The starting design is a nanobody with no well-defined way of sitting on its target, the PpiC domain of the chaperone SurA from Saccharophagus degradans. Every structure and binding effect here is a computed prediction, with no experimental measurement behind it.

Target sequence: VNQTRARHILVKTSEILNDAKAEAKLKDIRQQILDGADFAELAKTHSEDIGSRMSGGDLGWATPGTFVPAFEKTMAETKEGEISQPFKSRFGWHIMKVEE

Starting nanobody: EVQLVESGGGLVQPGGSLTLSCAASGFTFSDYAMAWYRQAPGKKRELVAGINDDGSTKYMDSVKGRFTISRDNAKNSVYLQMNSLRAEDTAVYYCATSSTVVGRIPTDDRNVTLWGQGTLVTVSS

Structure prediction before any mutation:
Amino acid sequence: VNQTRARHILVKTSEILNDAKAEAKLKDIRQQILDGADFAELAKTHSEDIGSRMSGGDLGWATPGTFVPAFEKTMAETKEGEISQPFKSRFGWHIMKVEE
Amino acid sequence: EVQLVESGGGLVQPGGSLTLSCAASGFTFSDYAMAWYRQAPGKKRELVAGINDDGSTKYMDSVKGRFTISRDNAKNSVYLQMNSLRAEDTAVYYCATSSTVVGRIPTDDRNVTLWGQGTLVTVSS
């Protein structure tokens, strides 16, 4: 009960990929997933978070305090089975899916 | 290639000191929490010390005051200074990270996604 499992995709901003473009890229990826694409495959293709990319964005099981506060806030606000809207952290832009 | 490479292990007498090093490559080291785990013969791997990207630290109770974790982001390295070593500290020491930027110090080894090959520390009485 105190454990949550989530996946995420990170798109980092750069001089070439600003906030608006990173957000738009994630909105497109999110829509592809809603249209039936596999979150895990899109994470392997697009995510810039190296530790979770090869596992399809899988962050494993988490108790409170496992992740940075901005990520945990969005995780708490996302219903099980749903994919968040793009959100920003100091690392760039994310979408997440709460699996349980 | 993404990897962690430990060094600095060896044989030391009780009360002695060692400094372990872990060199990271293939990722933006400064964004990630890093940890040292250890595994003694016949025991499960356990967290020894960790350091978040903001510099905050965590230590297991038995090493507090004796071990110090630090990082040098310019050298992509994390260190474990081990003082007042005891026979109970004998183990293979592993550098570890959850390797997700959103992760804090991984206190559960199921949250570790990248391990080094380990470096042996033997404290001989």

Residues are numbered sequentially along each chain, not by an antibody convention. Each variant makes one replacement in the binder and is compared with the working design, the best so far.

Q: The first replacement is asparagine 111 to serine in the binding loop CDR3, where Asn111 has no reliable contacts. Which is predicted to bind more strongly, the variant or the starting design?

A: Neither; they look equivalent. With a smaller polar side chain here, the binder's placement remains uncertain.

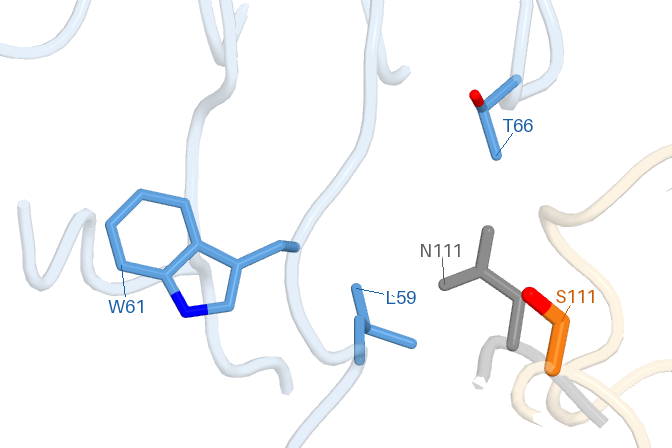
Asparagine 111 (gray) to serine (orange), with target Leu59, Trp61 and Thr66 in blue. Throughout, dashed lines are the polar contacts of just the one model drawn; the text follows the consensus of the predictions, so the two can differ.

Q: Asp31, in CDR1, also has no clear partner. Would aspartate 31 to leucine be preferred for engaging the target?

A: No; neither design is predicted to bind better. Trading a negative charge for a hydrophobic group does not settle the binder's position.

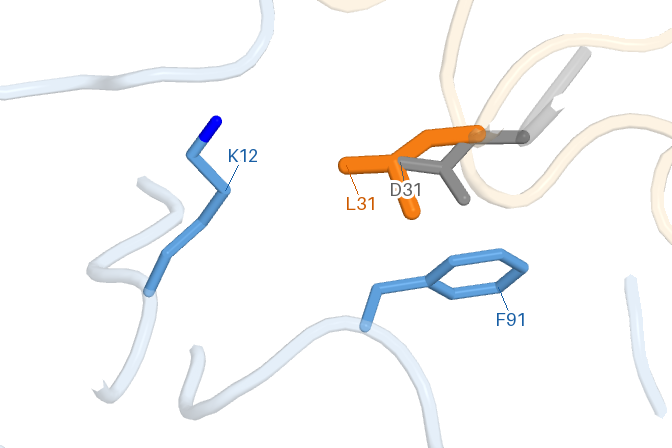
Aspartate 31 to leucine, with target Lys12 and Phe91.

Q: Asparagine 111 to tryptophan puts a large ring where no contacts are established. Is this variant expected to bind more tightly?

A: No, predicted binding is essentially unchanged. Trp111 does lie against target Leu59, Gly60, Trp61, Ala62, Thr66 and Phe67, but plausible contacts need not bring a gain. Asn111 stays.

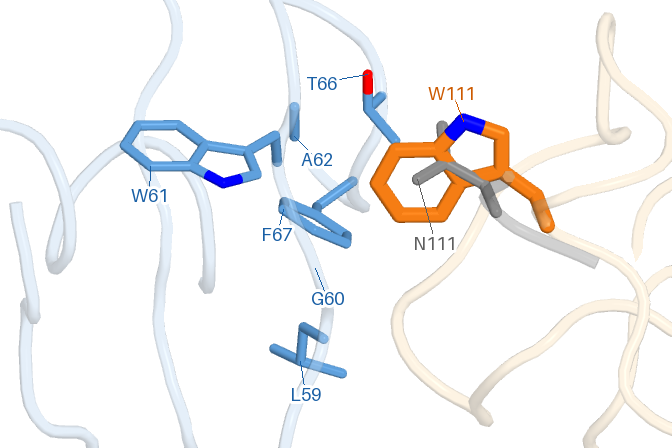
Asparagine 111 to tryptophan, with target Leu59, Trp61, Thr66 and Phe67.

Q: Ser98, in CDR3, has no dependable contacts. Does serine 98 to alanine give a stronger predicted binder or a weaker one?

A: Neither; the two come out about level. Removing the hydroxyl leaves the binder's placement unresolved.

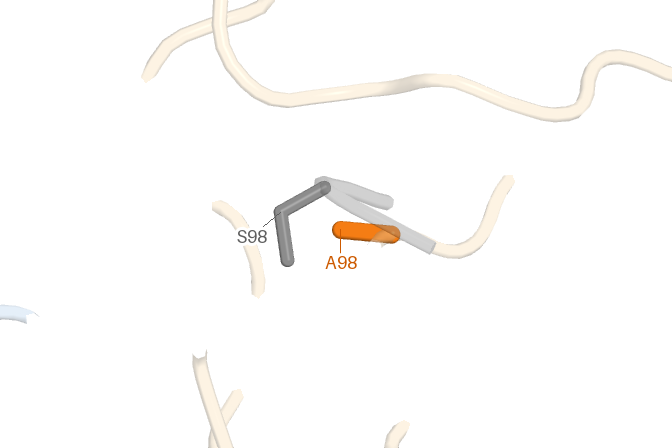
Serine 98 to alanine, with no target residue near enough to draw.

Q: The same unplaced residue grows in serine 98 to leucine. Is predicted binding better, worse or tied?

A: Better, and Leu98 enters the working design. The binder now has a defined placement, although Leu98 only grazes target Gly51. Direct contact hardly explains the gain. Since alanine does not help, the larger hydrophobic side chain may support the shape of CDR3.

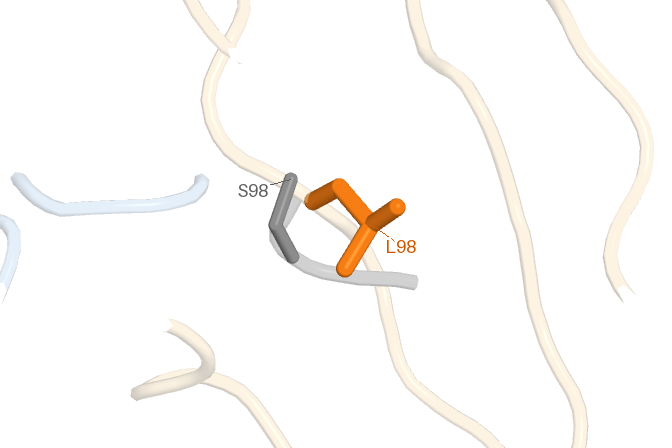
Serine 98 to leucine, with no target residue near enough to draw.

Q: Gly103, in CDR3, shares a backbone-to-backbone hydrogen bond with target Thr66. After glycine 103 to tyrosine, which binds more strongly in the model, variant or working design?

A: The variant appears stronger, and Tyr103 is carried forward. It keeps the bond and rests against target Val68. Binder Arg104 gains packing with target Thr66, while binder Arg110 loses a hydrogen bond to target Gln3. Adding a side chain probably covers hydrophobic surface that glycine leaves bare, and may also stiffen the loop.

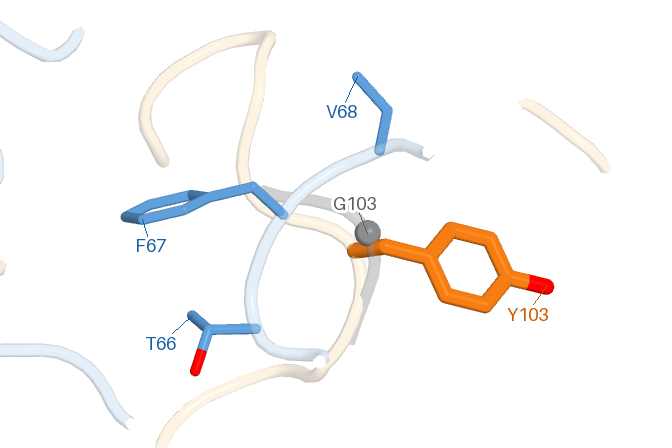
Glycine 103 to tyrosine, with target Thr66, Phe67 and Val68.

Q: Tyr32, in CDR1, lies against target Ile50 and hydrogen-bonds to the target backbone at Glu48 and Ile50. Would tyrosine 32 to isoleucine be preferred?

A: No, the working design is predicted to bind far better. The variant can no longer be placed reliably. Isoleucine is hydrophobic, but probably cannot substitute for a ring that both packs and holds a hydroxyl out to the target backbone.

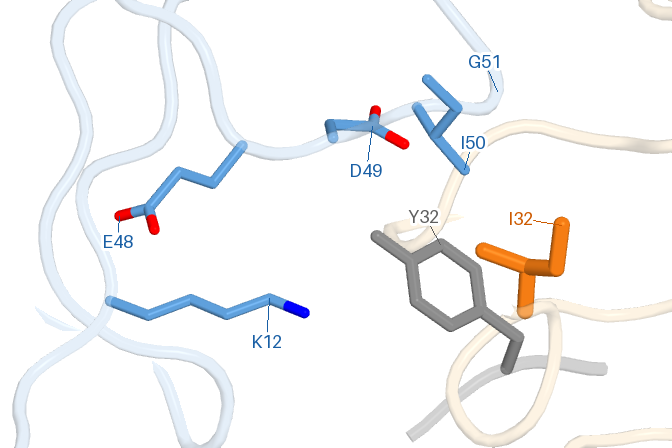
Tyrosine 32 to isoleucine, with target Glu48, Asp49 and Ile50.

Q: Arg104, in CDR3, hydrogen-bonds to target Thr63, Thr66 and the Pro64 backbone, and also packs and pairs backbones with Thr66. Does arginine 104 to tyrosine tighten binding?

A: No; predicted binding is probably weaker. Tyr104 keeps the packing and backbone pairing but loses the other bonds, while binder Tyr103 gains contact with target Phe67. A rigid ring may suit this polar target loop less than a flexible, positively charged chain.

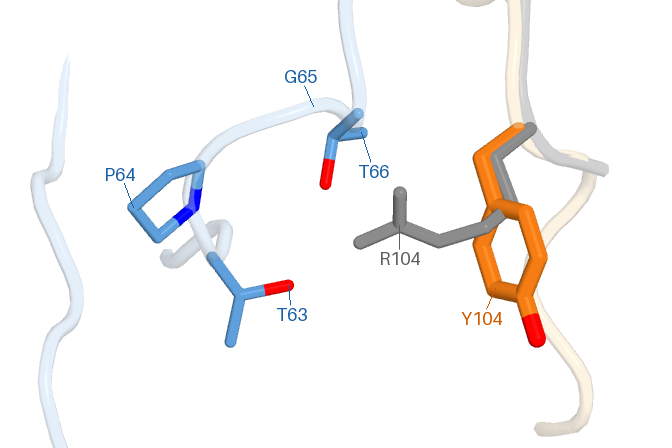
Arginine 104 to tyrosine, with target Thr63, Pro64 and Thr66.

Q: Tyrosine 32 to leucine again alters the residue that meets target Glu48 and Ile50. Is this a stronger binder or a weaker one?

A: A weaker one, by prediction. Leu32 only brushes target Asp49 and Ile50. Binder Thr100 gains contacts with target Leu10 and Asp49, and binder Val102 with target Thr66, but binder Arg104 loses its side-chain hydrogen bonds. Both aliphatic replacements suggest that position 32 needs more than hydrophobicity.

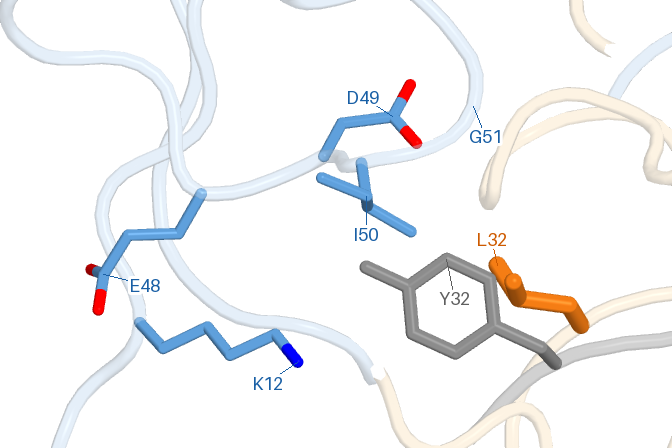
Tyrosine 32 to leucine, with target Glu48, Asp49 and Ile50.

Q: Tyr103 touches target Val68 and pairs backbones with target Thr66. Is tyrosine 103 to isoleucine better, worse or a tie?

A: A predicted tie, so Tyr103 stays. Ile103 keeps both contacts and adds target Phe67, while binder Arg104 loses a hydrogen bond to target Thr66. Hydrophobic bulk seems sufficient here, with or without a ring.

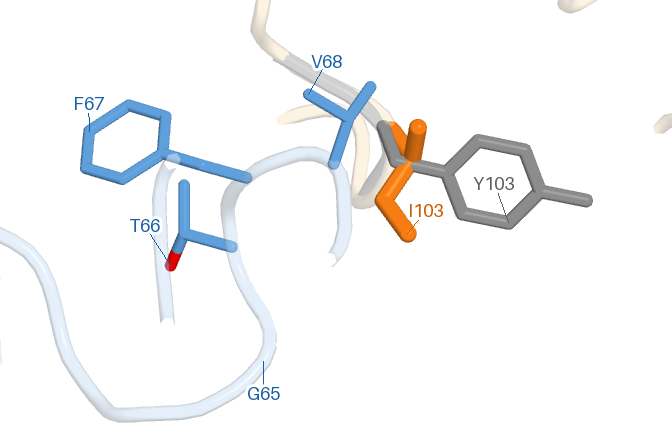
Tyrosine 103 to isoleucine, with target Thr66, Phe67 and Val68.

Q: Val101, in CDR3, nestles among target Leu59, Phe67 and Phe71 and pairs backbones with target Val68. With valine 101 to methionine, which design binds more strongly?

A: The working design is predicted to. Met101 keeps the backbone bond and touches target His8, Leu59, Val68, Phe71, Phe91 and His94, but leaves Phe67. Binder Arg104 also loses a bond to target Thr66. The longer chain reaches farther, yet compact valine probably fits this hydrophobic hollow better.

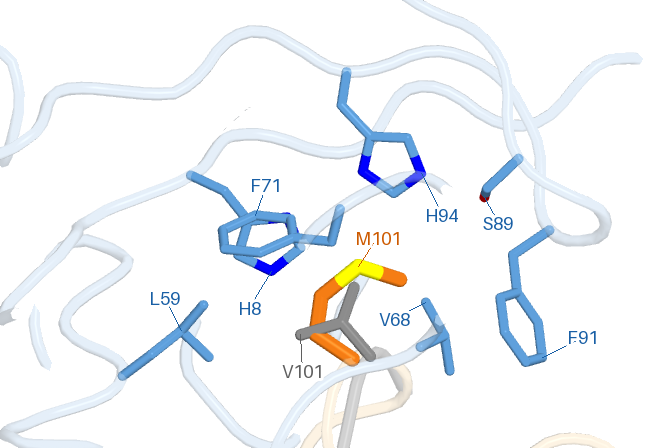
Valine 101 to methionine, with target His8, Leu59, Val68, Phe71, Phe91 and His94.

Q: Ser99, in CDR3, hydrogen-bonds to target Asp49 and sits against target Gly51. Would serine 99 to glutamine be preferred?

A: No, its computed binding is far worse, and the binder loses its defined placement. Glutamine can also donate hydrogen bonds, but is probably too long for the spot that serine's hydroxyl occupies.

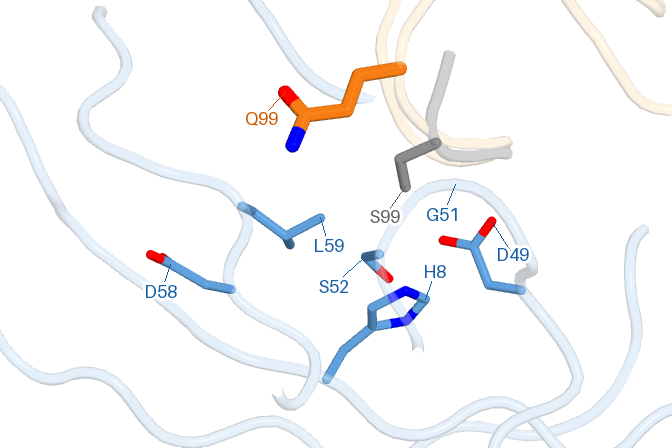
Serine 99 to glutamine, with target Asp49, Gly51 and Ser52.

Q: Valine 101 to phenylalanine brings a ring to the position surrounded by target Leu59, Phe67 and Phe71. Does the variant bind more tightly?

A: No; predicted binding is far weaker, with no trustworthy arrangement of the complex. Together with methionine, this suggests a hollow with limited room, even for chemically compatible side chains.

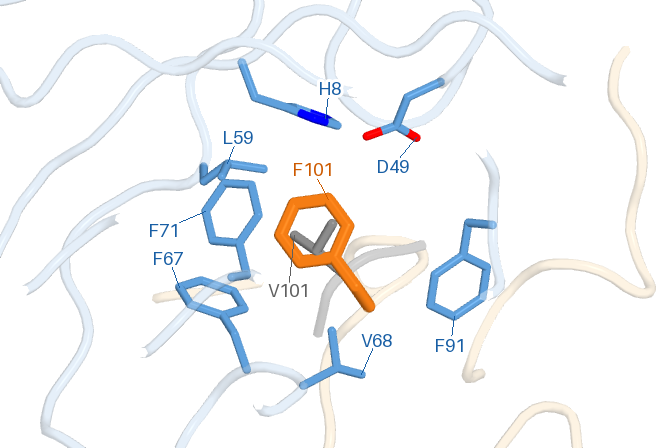
Valine 101 to phenylalanine, with target Leu59, Phe67 and Phe71.

Q: Thr100, in CDR3, touches target Asp49 and Phe91, and its backbone hydrogen-bonds to that aspartate. Does threonine 100 to proline make a stronger binder or a weaker one?

A: A far weaker one in the model. Pro100 keeps the packing but loses the bond, and binder Arg104 loses side-chain contacts with target Thr63 and Thr66. The likely cause is that proline has no backbone NH to donate, and its ring may also distort the loop.

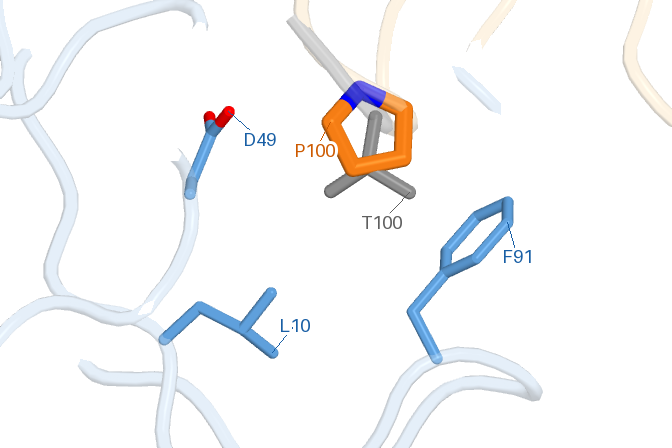
Threonine 100 to proline, with target Leu10, Asp49 and Phe91.

Q: Serine 99 to tryptophan enlarges the residue that meets target Asp49 and Gly51. Is it better, worse or a tie?

A: Worse, by prediction. Trp99 lies on target Ile50 and Gly51 and pairs backbones with the latter, but loses the Asp49 bond. The binder shifts, gaining contacts through its Thr100 and Val101, while its Val2 and Phe27 leave target Ile50 and its Tyr32 loses the bond to target Glu48. Making room for the ring seems to disturb the surrounding fit.

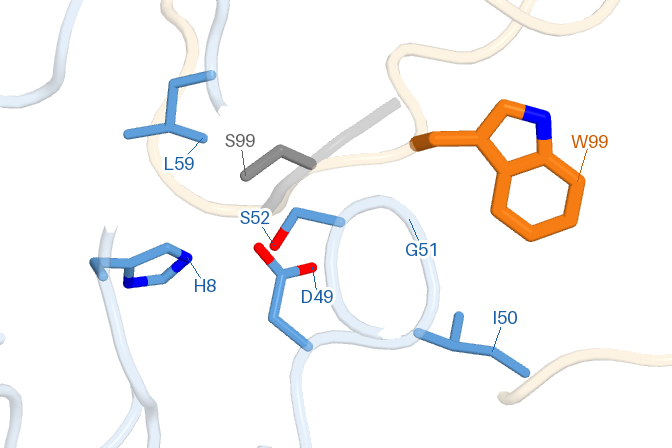
Serine 99 to tryptophan, with target Asp49, Ile50 and Gly51.

Q: Threonine 100 to valine exchanges a hydroxyl for a methyl in the residue touching target Asp49 and Phe91. Which binds more strongly, variant or working design?

A: The variant is predicted to be stronger, and Val100 is kept. Its packing partners and backbone bond are unchanged, so the contacts alone do not explain the gain. A less polar side chain of the same shape may be easier to bury beside target Phe91.

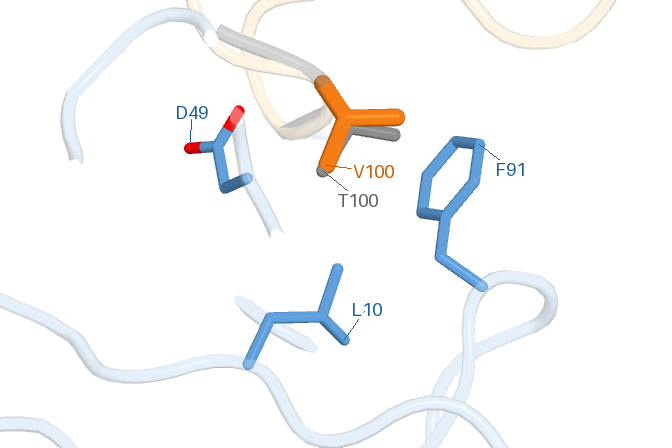
Threonine 100 to valine, with target Leu10, Asp49 and Phe91.

Q: Val102, in CDR3, leans on target Phe67. Would valine 102 to methionine be preferred?

A: No, the working design is expected to bind far better. Met102 still touches target Phe67, and binder Val101 and Arg104 gain contacts with target His8 and Gly65, respectively. Binder Asn111, however, trades its hold on target Gly60 and Trp61 for a bond to the Leu59 backbone. Valine's short, branched shape may help organize the loop, though the contacts do not clearly explain so large a drop.

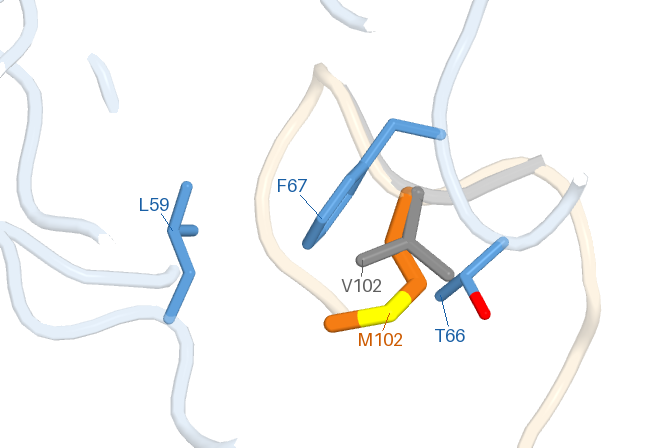
Valine 102 to methionine, with target Leu59, Thr66 and Phe67.

Q: Arg104 now hydrogen-bonds to target Thr63 and Thr66, also packing and pairing backbones with the latter. Does arginine 104 to lysine tighten binding?

A: No, modelled binding is essentially unchanged, and Arg104 stays. Lys104 keeps only the packing and backbone pairing, and binder Asn111 loses contact with target Gly60. Arginine's side-chain bonds therefore look dispensable. Tyrosine's probable disadvantage may instead reflect shape or charge.

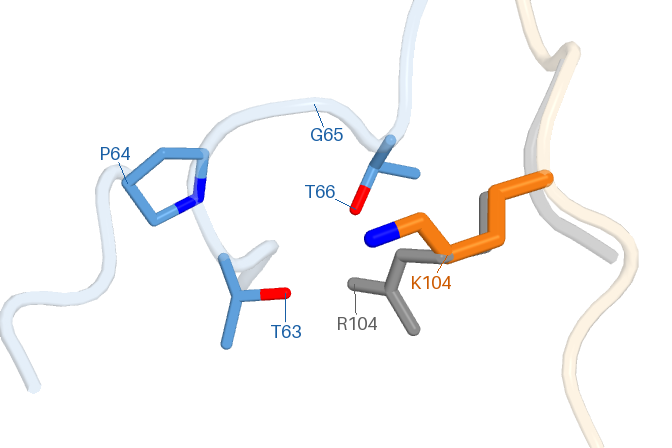
Arginine 104 to lysine, with target Thr63, Pro64 and Thr66.

Q: Thr113, in CDR3, hydrogen-bonds to the backbone of target Gly51. Does threonine 113 to glutamine give a stronger binder or a weaker one?

A: A weaker one, as computed. Gln113 bonds instead to target Ser55 and the Asp58 backbone. Binder Arg104 trades side-chain contacts with target Thr63 and Thr66 for packing against Gly65, and binder Asn111 gains target Leu59. The short link to target Gly51 may seat the loop better than glutamine's longer, more flexible reach.

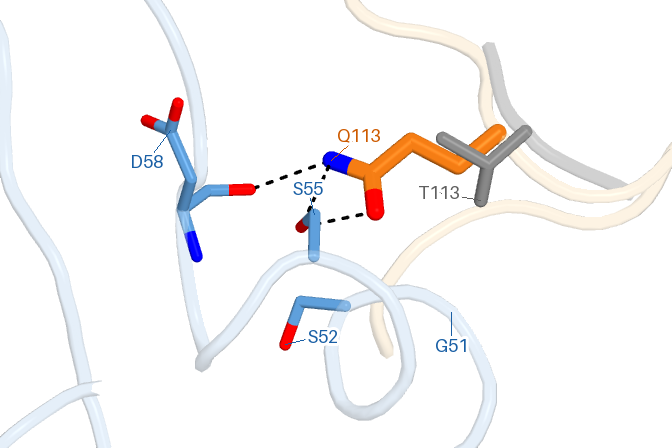
Threonine 113 to glutamine, with target Gly51, Ser55 and Asp58.

The best design overall combines serine 98 to leucine, glycine 103 to tyrosine and threonine 100 to valine. It is predicted to bind far better than the start, with moderate confidence in the modelled interface.

Final sequence: EVQLVESGGGLVQPGGSLTLSCAASGFTFSDYAMAWYRQAPGKKRELVAGINDDGSTKYMDSVKGRFTISRDNAKNSVYLQMNSLRAEDTAVYYCATLSVVVYRIPTDDRNVTLWGQGTLVTVSS

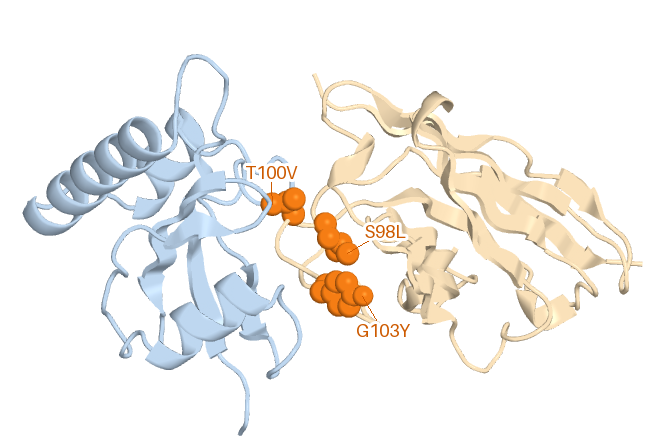
The final complex, with the target pale blue, the binder pale orange and the side chains that differ from the start as orange spheres.

Against this target, the predictions favor a CDR3 that bonds through its backbone to target Asp49, Val68 and Thr66 while laying compact hydrophobic side chains against target Leu59, Phe67, Phe71 and Phe91. Valine does best among the residues tried at binder positions 100, 101 and 102. Position 103 accepts tyrosine or isoleucine over target Val68, position 104 accepts arginine or lysine, and leucine is favored at 98, perhaps for loop support.

Around that core, the predictions favor short hydroxyl-bearing residues, binder Ser99 and Thr113, facing target Asp49 and Gly51. They also favor binder Tyr32, which joins binder Val2, Phe27 and Leu114 around target Ile50. Binder Asn111 meets target Gly60 and Trp61, and binder Asp31 and Asp53 form salt bridges with target Lys12 and Arg90, respectively, though no variant establishes the worth of those contacts.

The predictions argue against aliphatic substitutes at binder position 32, proline at 100 and probably tyrosine at 104. They also argue against longer side chains at 99, 101, 102 and 113, where a close fit appears to matter more than reaching additional target residues.